Researcher: The site on this cold shock domain-containing protein from an unclassified Bradyrhizobium mixes isoleucines and aromatic rings with charged side chains and polar backbone. How can a nanobody cover the greasy parts while satisfying the polar ones?

The target is: MNGYGTIETIYRQLGIGVIKKENGEQVIFTAGAVKGGDAGFQDLTEGDKVHYRVFKDQIGSIGIARDVWTKHESK

The starting nanobody is: QVQLVESGGGLVQPGGSLRLSCAASRSISNMLLVGWYRQAPGKERESVASHIITGRIDYADSVKGRFTISRDNAKNTVYLQMNSLKPEDTAVYYCTTRELGGRENSWGQGTQVTVSS

Computed backbone of the complex, before any changes:
Amino acid sequence: MNGYGTIETIYRQLGIGVIKKENGEQVIFTAGAVKGGDAGFQDLTEGDKVHYRVFKDQIGSIGIARDVWTKHESK
Amino acid sequence: QVQLVESGGGLVQPGGSLRLSCAASRSISNMLLVGWYRQAPGKERESVASHIITGRIDYADSVKGRFTISRDNAKNTVYLQMNSLKPEDTAVYYCTTRELGGRENSWGQGTQVTVSS
């Protein structure tokens, strides 16, 4: 499932981030899910708009993204 | 691969309490999430409680106020305290974890909880 959201929080020491969807729900991602790997992850900041892909393997109410990229990288 | 072993299930009367434990074969302090699912006969497996590495805890609406998930990182153990048990809580309860960066969850074999007069 593809989606679009805003970086809400980045936990740089843990290598994870949280995306907030327009409906208020959250999606978690790891640095390894980001296009460009660690460099791409370090370029992300809170407030950035990102695209993501989520698989049906979530636990609880929160999804886990497998691919995360910015608008410009999808071109 | 993380191995998970649940314990603490059993037969209990309505209104009673049980504490489930889940022993992990590795450290749980860096897991992306730890959680409890349950599956009743003829039903799909459903989420009961989850504890996410960000500190967020989620509960199914049907168990809020009665169940509490907790963890002891020093013992690599996840707990589910179940109070005010109802017949509807009868199910096999499974512990699950997802490693940070992992693509799939690890699951235990389950422990039976039966709430019956």

Modeller: Structures and outcomes here are computed rather than measured, with each change judged from a predicted interface. Numbering runs sequentially along each chain, not by an antibody scheme, and every change is in the binder.

Researcher: What does R98H, in CDR3, do to binding?

Modeller: The starting design has no reliable placement on the target, so R98 has no assignable partners. Predicted binding holds steady. The mutant's placement is also uncertain, and the start remains the running best.

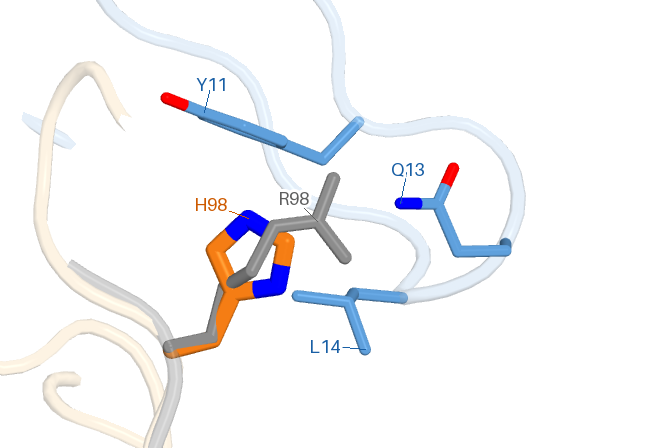
R98H near target Y11, Q13 and L14, with the old binder overlaid on the new pose, the old side chain gray, the new orange and target residues blue. Dashes in these pictures mark polar contacts in a single prediction; only those that persist from model to model count as bonds in the text.

Researcher: Would you keep the CDR2 mutant I52P or drop it?

Modeller: I52 likewise has no dependable contacts. Keep it; predicted binding improves greatly, making this the running best. P52 rests against the target's I28 and I62. Proline restricts the backbone, which may shape CDR2 to fit these hydrophobic strand residues.

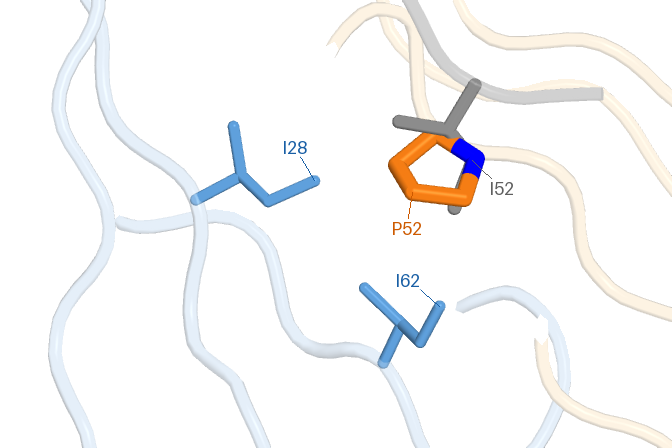
I52P beside target I28 and I62.

Researcher: Explain what R56T does to binding.

Modeller: In CDR2, R56 forms a salt bridge with target E8, hydrogen-bonds to the backbone of target G24, and lies against target Q26, which its own backbone also bonds to. The change is predicted to impair binding, so arginine stays. Threonine keeps only the bond to Q26, probably because it lacks the reach and charge for the rest.

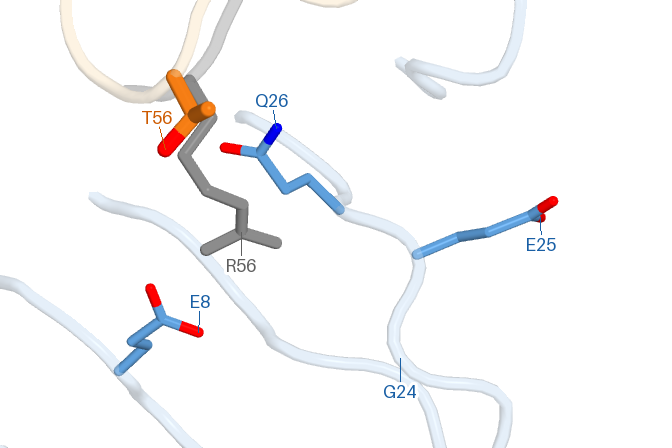
R56T with target E8, G24, E25 and Q26.

Researcher: Is R98F likely to be harmful?

Modeller: R98 now lies against the target's F55 and I64 and hydrogen-bonds to its D57 backbone. Yes, likely very harmful. The binder adopts a different pose, with F98 against target Y11 and L14. Arginine may anchor the earlier arrangement, a role it had not clearly acquired when histidine replaced it.

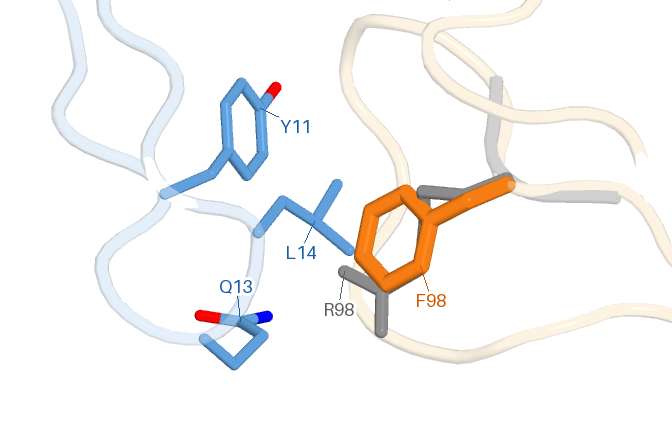
R98F near target Y11, Q13 and L14, with the old binder overlaid on the new pose.

Researcher: What does T54I do to binding?

Modeller: T54, in CDR2, touches target Y11. The change strengthens predicted binding and joins the running best. I54 reaches the target's I16, G17 and V18 as well as Y11. Covering this nonpolar strand surface apparently outweighs a lost contact between binder L32 and target I28.

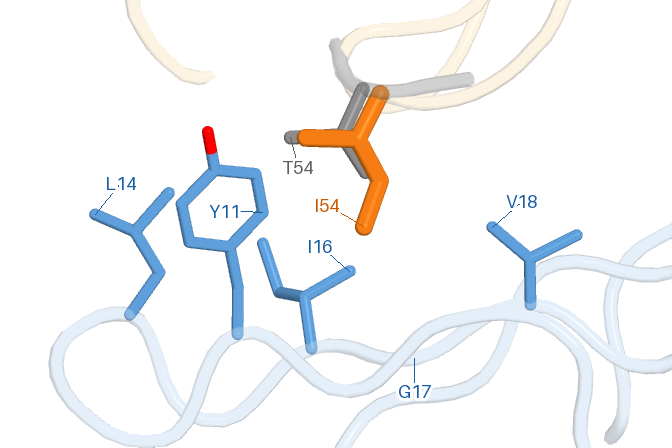
T54I among target Y11, L14, I16, G17 and V18.

Researcher: Would you keep G102N or drop it?

Modeller: G102, in CDR3, only grazes target F55. Drop it; predicted binding suffers badly. The mutant has no trustworthy pose, so contacts cannot explain the loss.

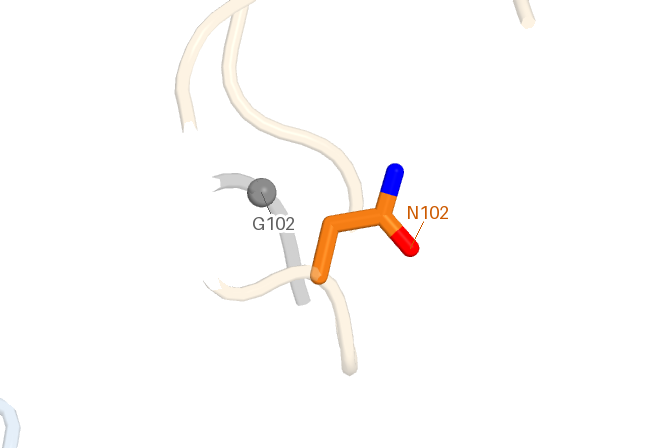
G102N, with no target residue near enough to draw.

Researcher: Explain what L100R does to binding.

Modeller: L100, also in CDR3, just brushes target T30. The change enhances modelled binding and is carried forward. R100 lies along the target's I16 and T30 and hydrogen-bonds to its backbone at L14 and G15. Arginine seems to suit both chemistries, with a hydrocarbon stem for packing and a tip that donates hydrogen bonds.

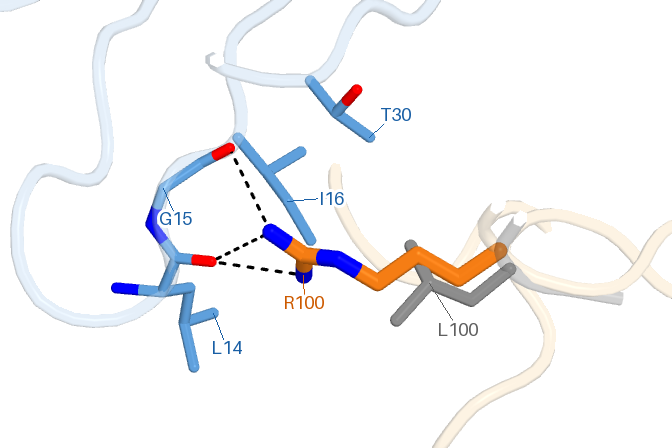
L100R with target L14, G15, I16 and T30.

Researcher: Is G102A likely to be harmful?

Modeller: G102 still makes only glancing contact with target F55. Yes, a large loss is predicted, and no reliable pose remains. Since both asparagine and a mere methyl group fare badly, the loop may need a backbone shape that favors glycine.

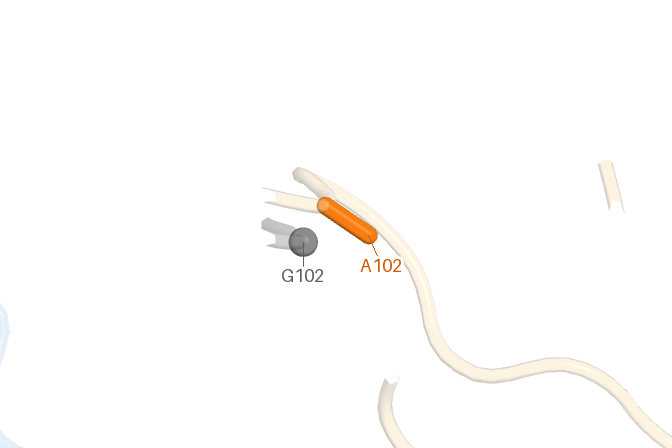
G102A overlaid on the earlier pose, with no target residue near enough to draw.

Researcher: What does P52T do to binding?

Modeller: P52 contacts target I28 and I62. The change sharply weakens predicted binding. T52 keeps only I28, binder S50 loses its hold on target I59 and I62, and binder I54 leaves target I16. New contacts from binder Y37 and R56 do not compensate, which suggests that proline organizes the whole loop.

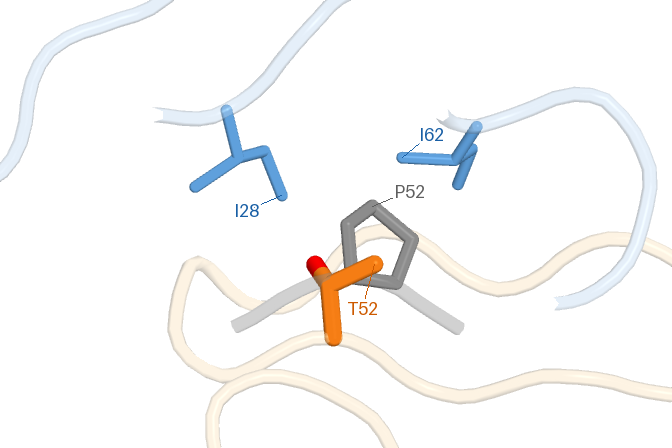
P52T beside target I28 and I62.

Researcher: Would you keep N105L or drop it?

Modeller: In CDR3, N105 nestles against target D57 and I59, hydrogen-bonds through its backbone to that D57, and also bonds to the backbone of target Q58. Drop it; computed binding falls steeply. Leucine preserves the packing but neither hydrogen bond, so packing alone seems insufficient here.

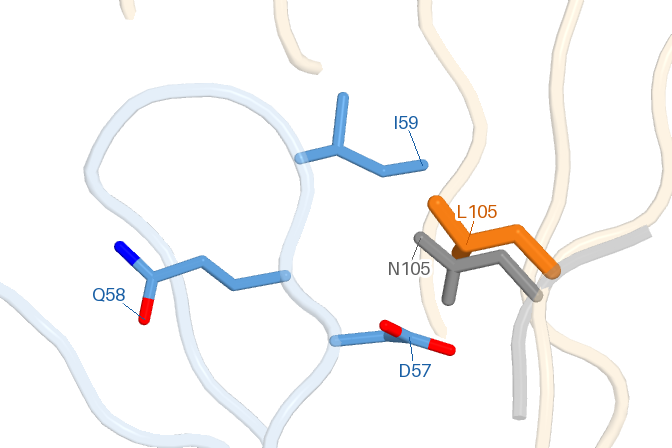
N105L with target D57, Q58 and I59.

Researcher: Explain what R56T does now that the binder carries I54 and R100.

Modeller: R56 still engages target E8, G24 and Q26. This time the change is predicted to impair binding severely. T56 has no stable target contact, so the gains elsewhere apparently cannot replace this anchor.

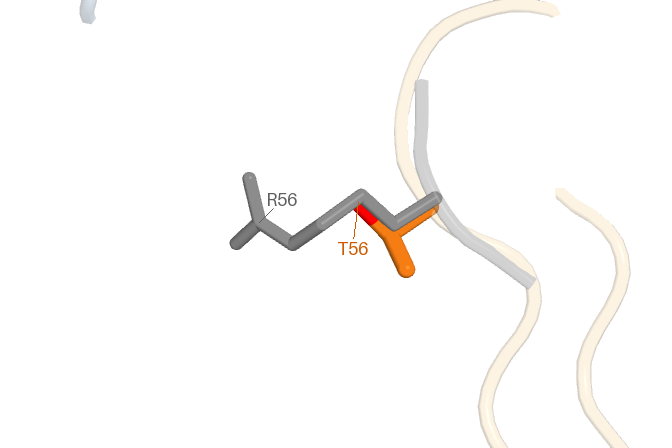
R56T with the old binder overlaid on the new pose and no target residue near enough to draw.

Researcher: Is I54E likely to be harmful?

Modeller: I54 covers target Y11, I16, G17 and V18. Yes, it is expected to be very harmful, and the binder's placement becomes uncertain. Burying a charge is probably costly on a patch that accepts neutral threonine and prefers isoleucine.

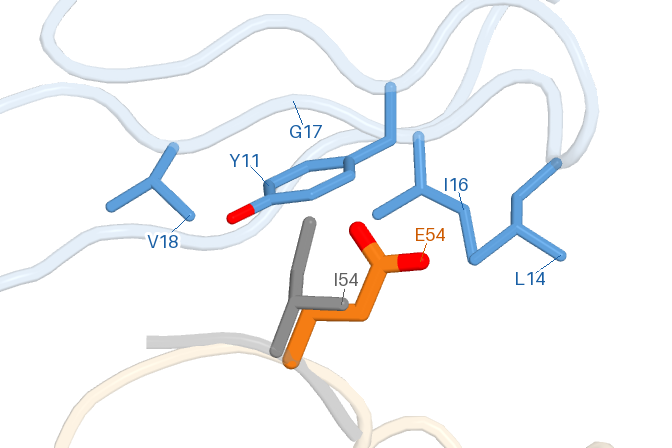
I54E overlaid on the earlier pose, among target Y11, L14, I16, G17 and V18.

Researcher: What does I53L do to binding?

Modeller: I53, in CDR2, leans on target I16. The change greatly weakens predicted binding and leaves no dependable pose. Isoleucine's branch next to the backbone may help shape the loop, though the contacts do not establish why.

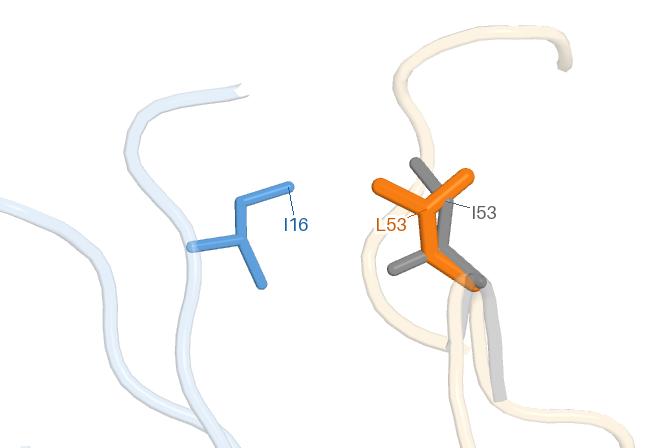
I53L overlaid on the earlier pose, beside target I16.

Researcher: Would you keep R103S or drop it?

Modeller: R103, in CDR3, touches target F55 and sits near the like-charged target R66. Either way; predicted binding hardly shifts, and the running best stands. Serine still touches F55, so a long side chain seems unnecessary.

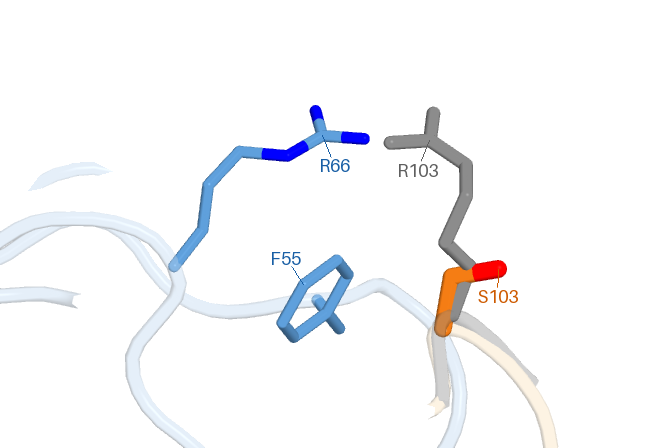
R103S with target F55 and R66.

Researcher: Explain what R98K does to binding.

Modeller: R98 meets the target's F55, I64 and D57 backbone. The change strongly impairs modelled binding. Lysine keeps I64 and gains a salt bridge to D57, but loses F55 and the backbone bond. Binder R103 also leaves F55, and binder N105 loses its bond to D57. As with phenylalanine, the likely deficit is arginine's flat, hydrogen-bonding tip, which charge alone does not replace.

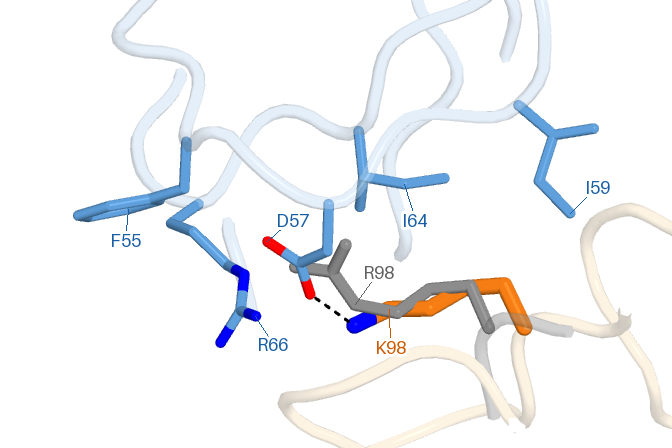
R98K among target F55, D57, I59, I64 and R66.

Researcher: Is G35F likely to be harmful?

Modeller: G35, in CDR1, scarcely reaches target I59. Yes, predicted binding is far worse, with no convincing pose. A ring may crowd the space that this target loop occupies.

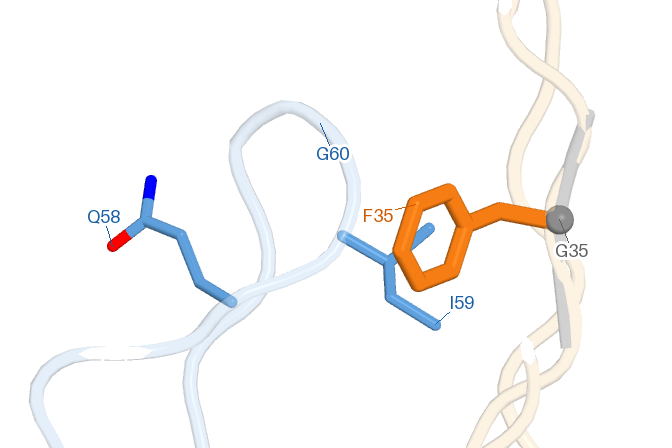
G35F overlaid on the earlier pose, near target Q58, I59 and G60.

Researcher: Would you keep G35Y or drop it?

Modeller: G35 has the same faint contact with target I59. Drop it; predicted binding suffers heavily. Y35 does press on I59, and binder S47, D58 and R98 gain interactions. However, binder L33 loses I59, and binder Y37 and S50 lose their hydrogen bonds to that loop's backbone. Again, bulk seems to disturb how the loop sits.

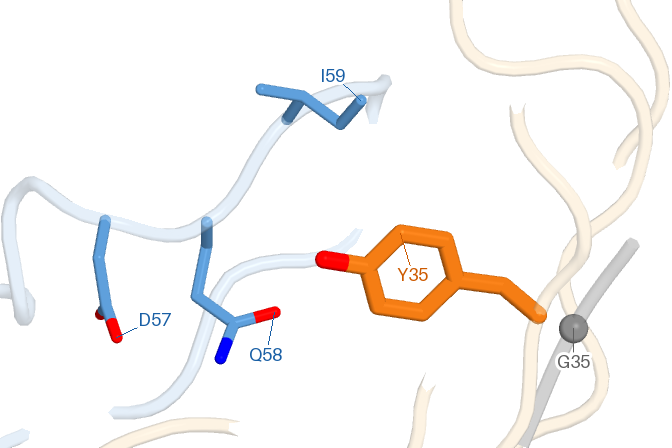
G35Y near target D57, Q58 and I59.

Researcher: What does R103E do to binding?

Modeller: R103 remains against target F55 and near target R66. Nothing notable is predicted, so arginine stays. Glutamate keeps the F55 contact and removes the like-charge pairing. Together with serine, this suggests that charge matters little here.

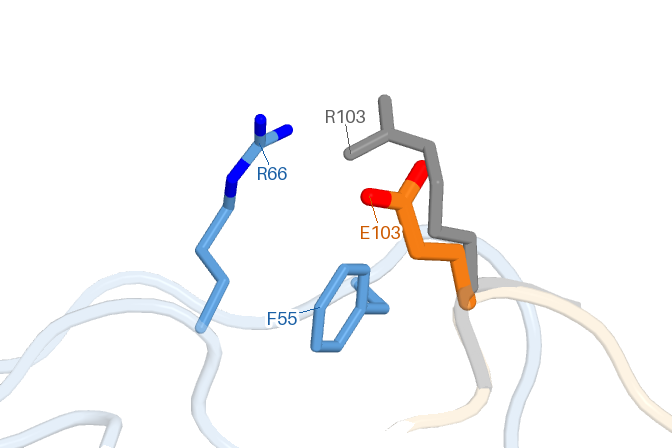
R103E with target F55 and R66.

Researcher: Which design is best overall?

Modeller: The one carrying I52P, T54I and L100R, which has a confidently modelled interface and is predicted to bind far better than the start.

Its sequence is: QVQLVESGGGLVQPGGSLRLSCAASRSISNMLLVGWYRQAPGKERESVASHPIIGRIDYADSVKGRFTISRDNAKNTVYLQMNSLKPEDTAVYYCTTRERGGRENSWGQGTQVTVSS

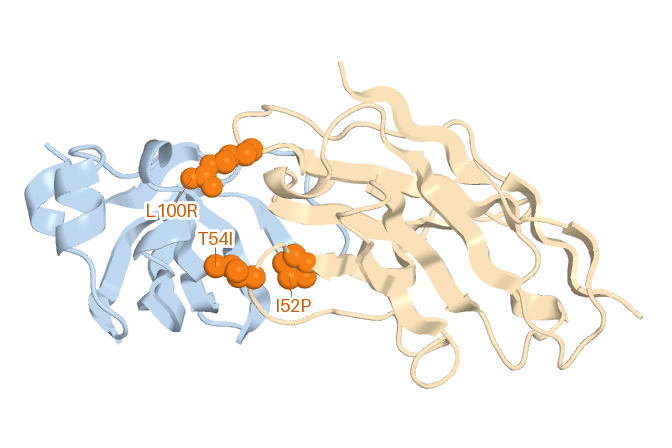
The final complex, with the target pale blue, the binder pale orange and side chains that differ from the start as orange spheres.

Researcher: What does this target want from a binder?

Modeller: The predictions favor precisely shaped hydrophobic residues in CDR2: proline at 52 against target I28 and I62, and isoleucines at 53 and 54 around target I16. Binder L32 and L33 extend that cover, while Y37 and S50 hydrogen-bond to the target's loop backbone, although these four were not varied.

The predictions also favor side chains that both pack and hydrogen-bond: arginine at 56 for target E8, G24 and Q26, at 98 for target F55 and D57, and at 100 for target L14 to I16, plus asparagine at 105 for target D57 to I59. Binder position 103 tolerates serine or glutamate. Avoid rings at 35, side chains at 102 and a negative charge at 54, and do not assume that lysine can replace arginine, or leucine isoleucine.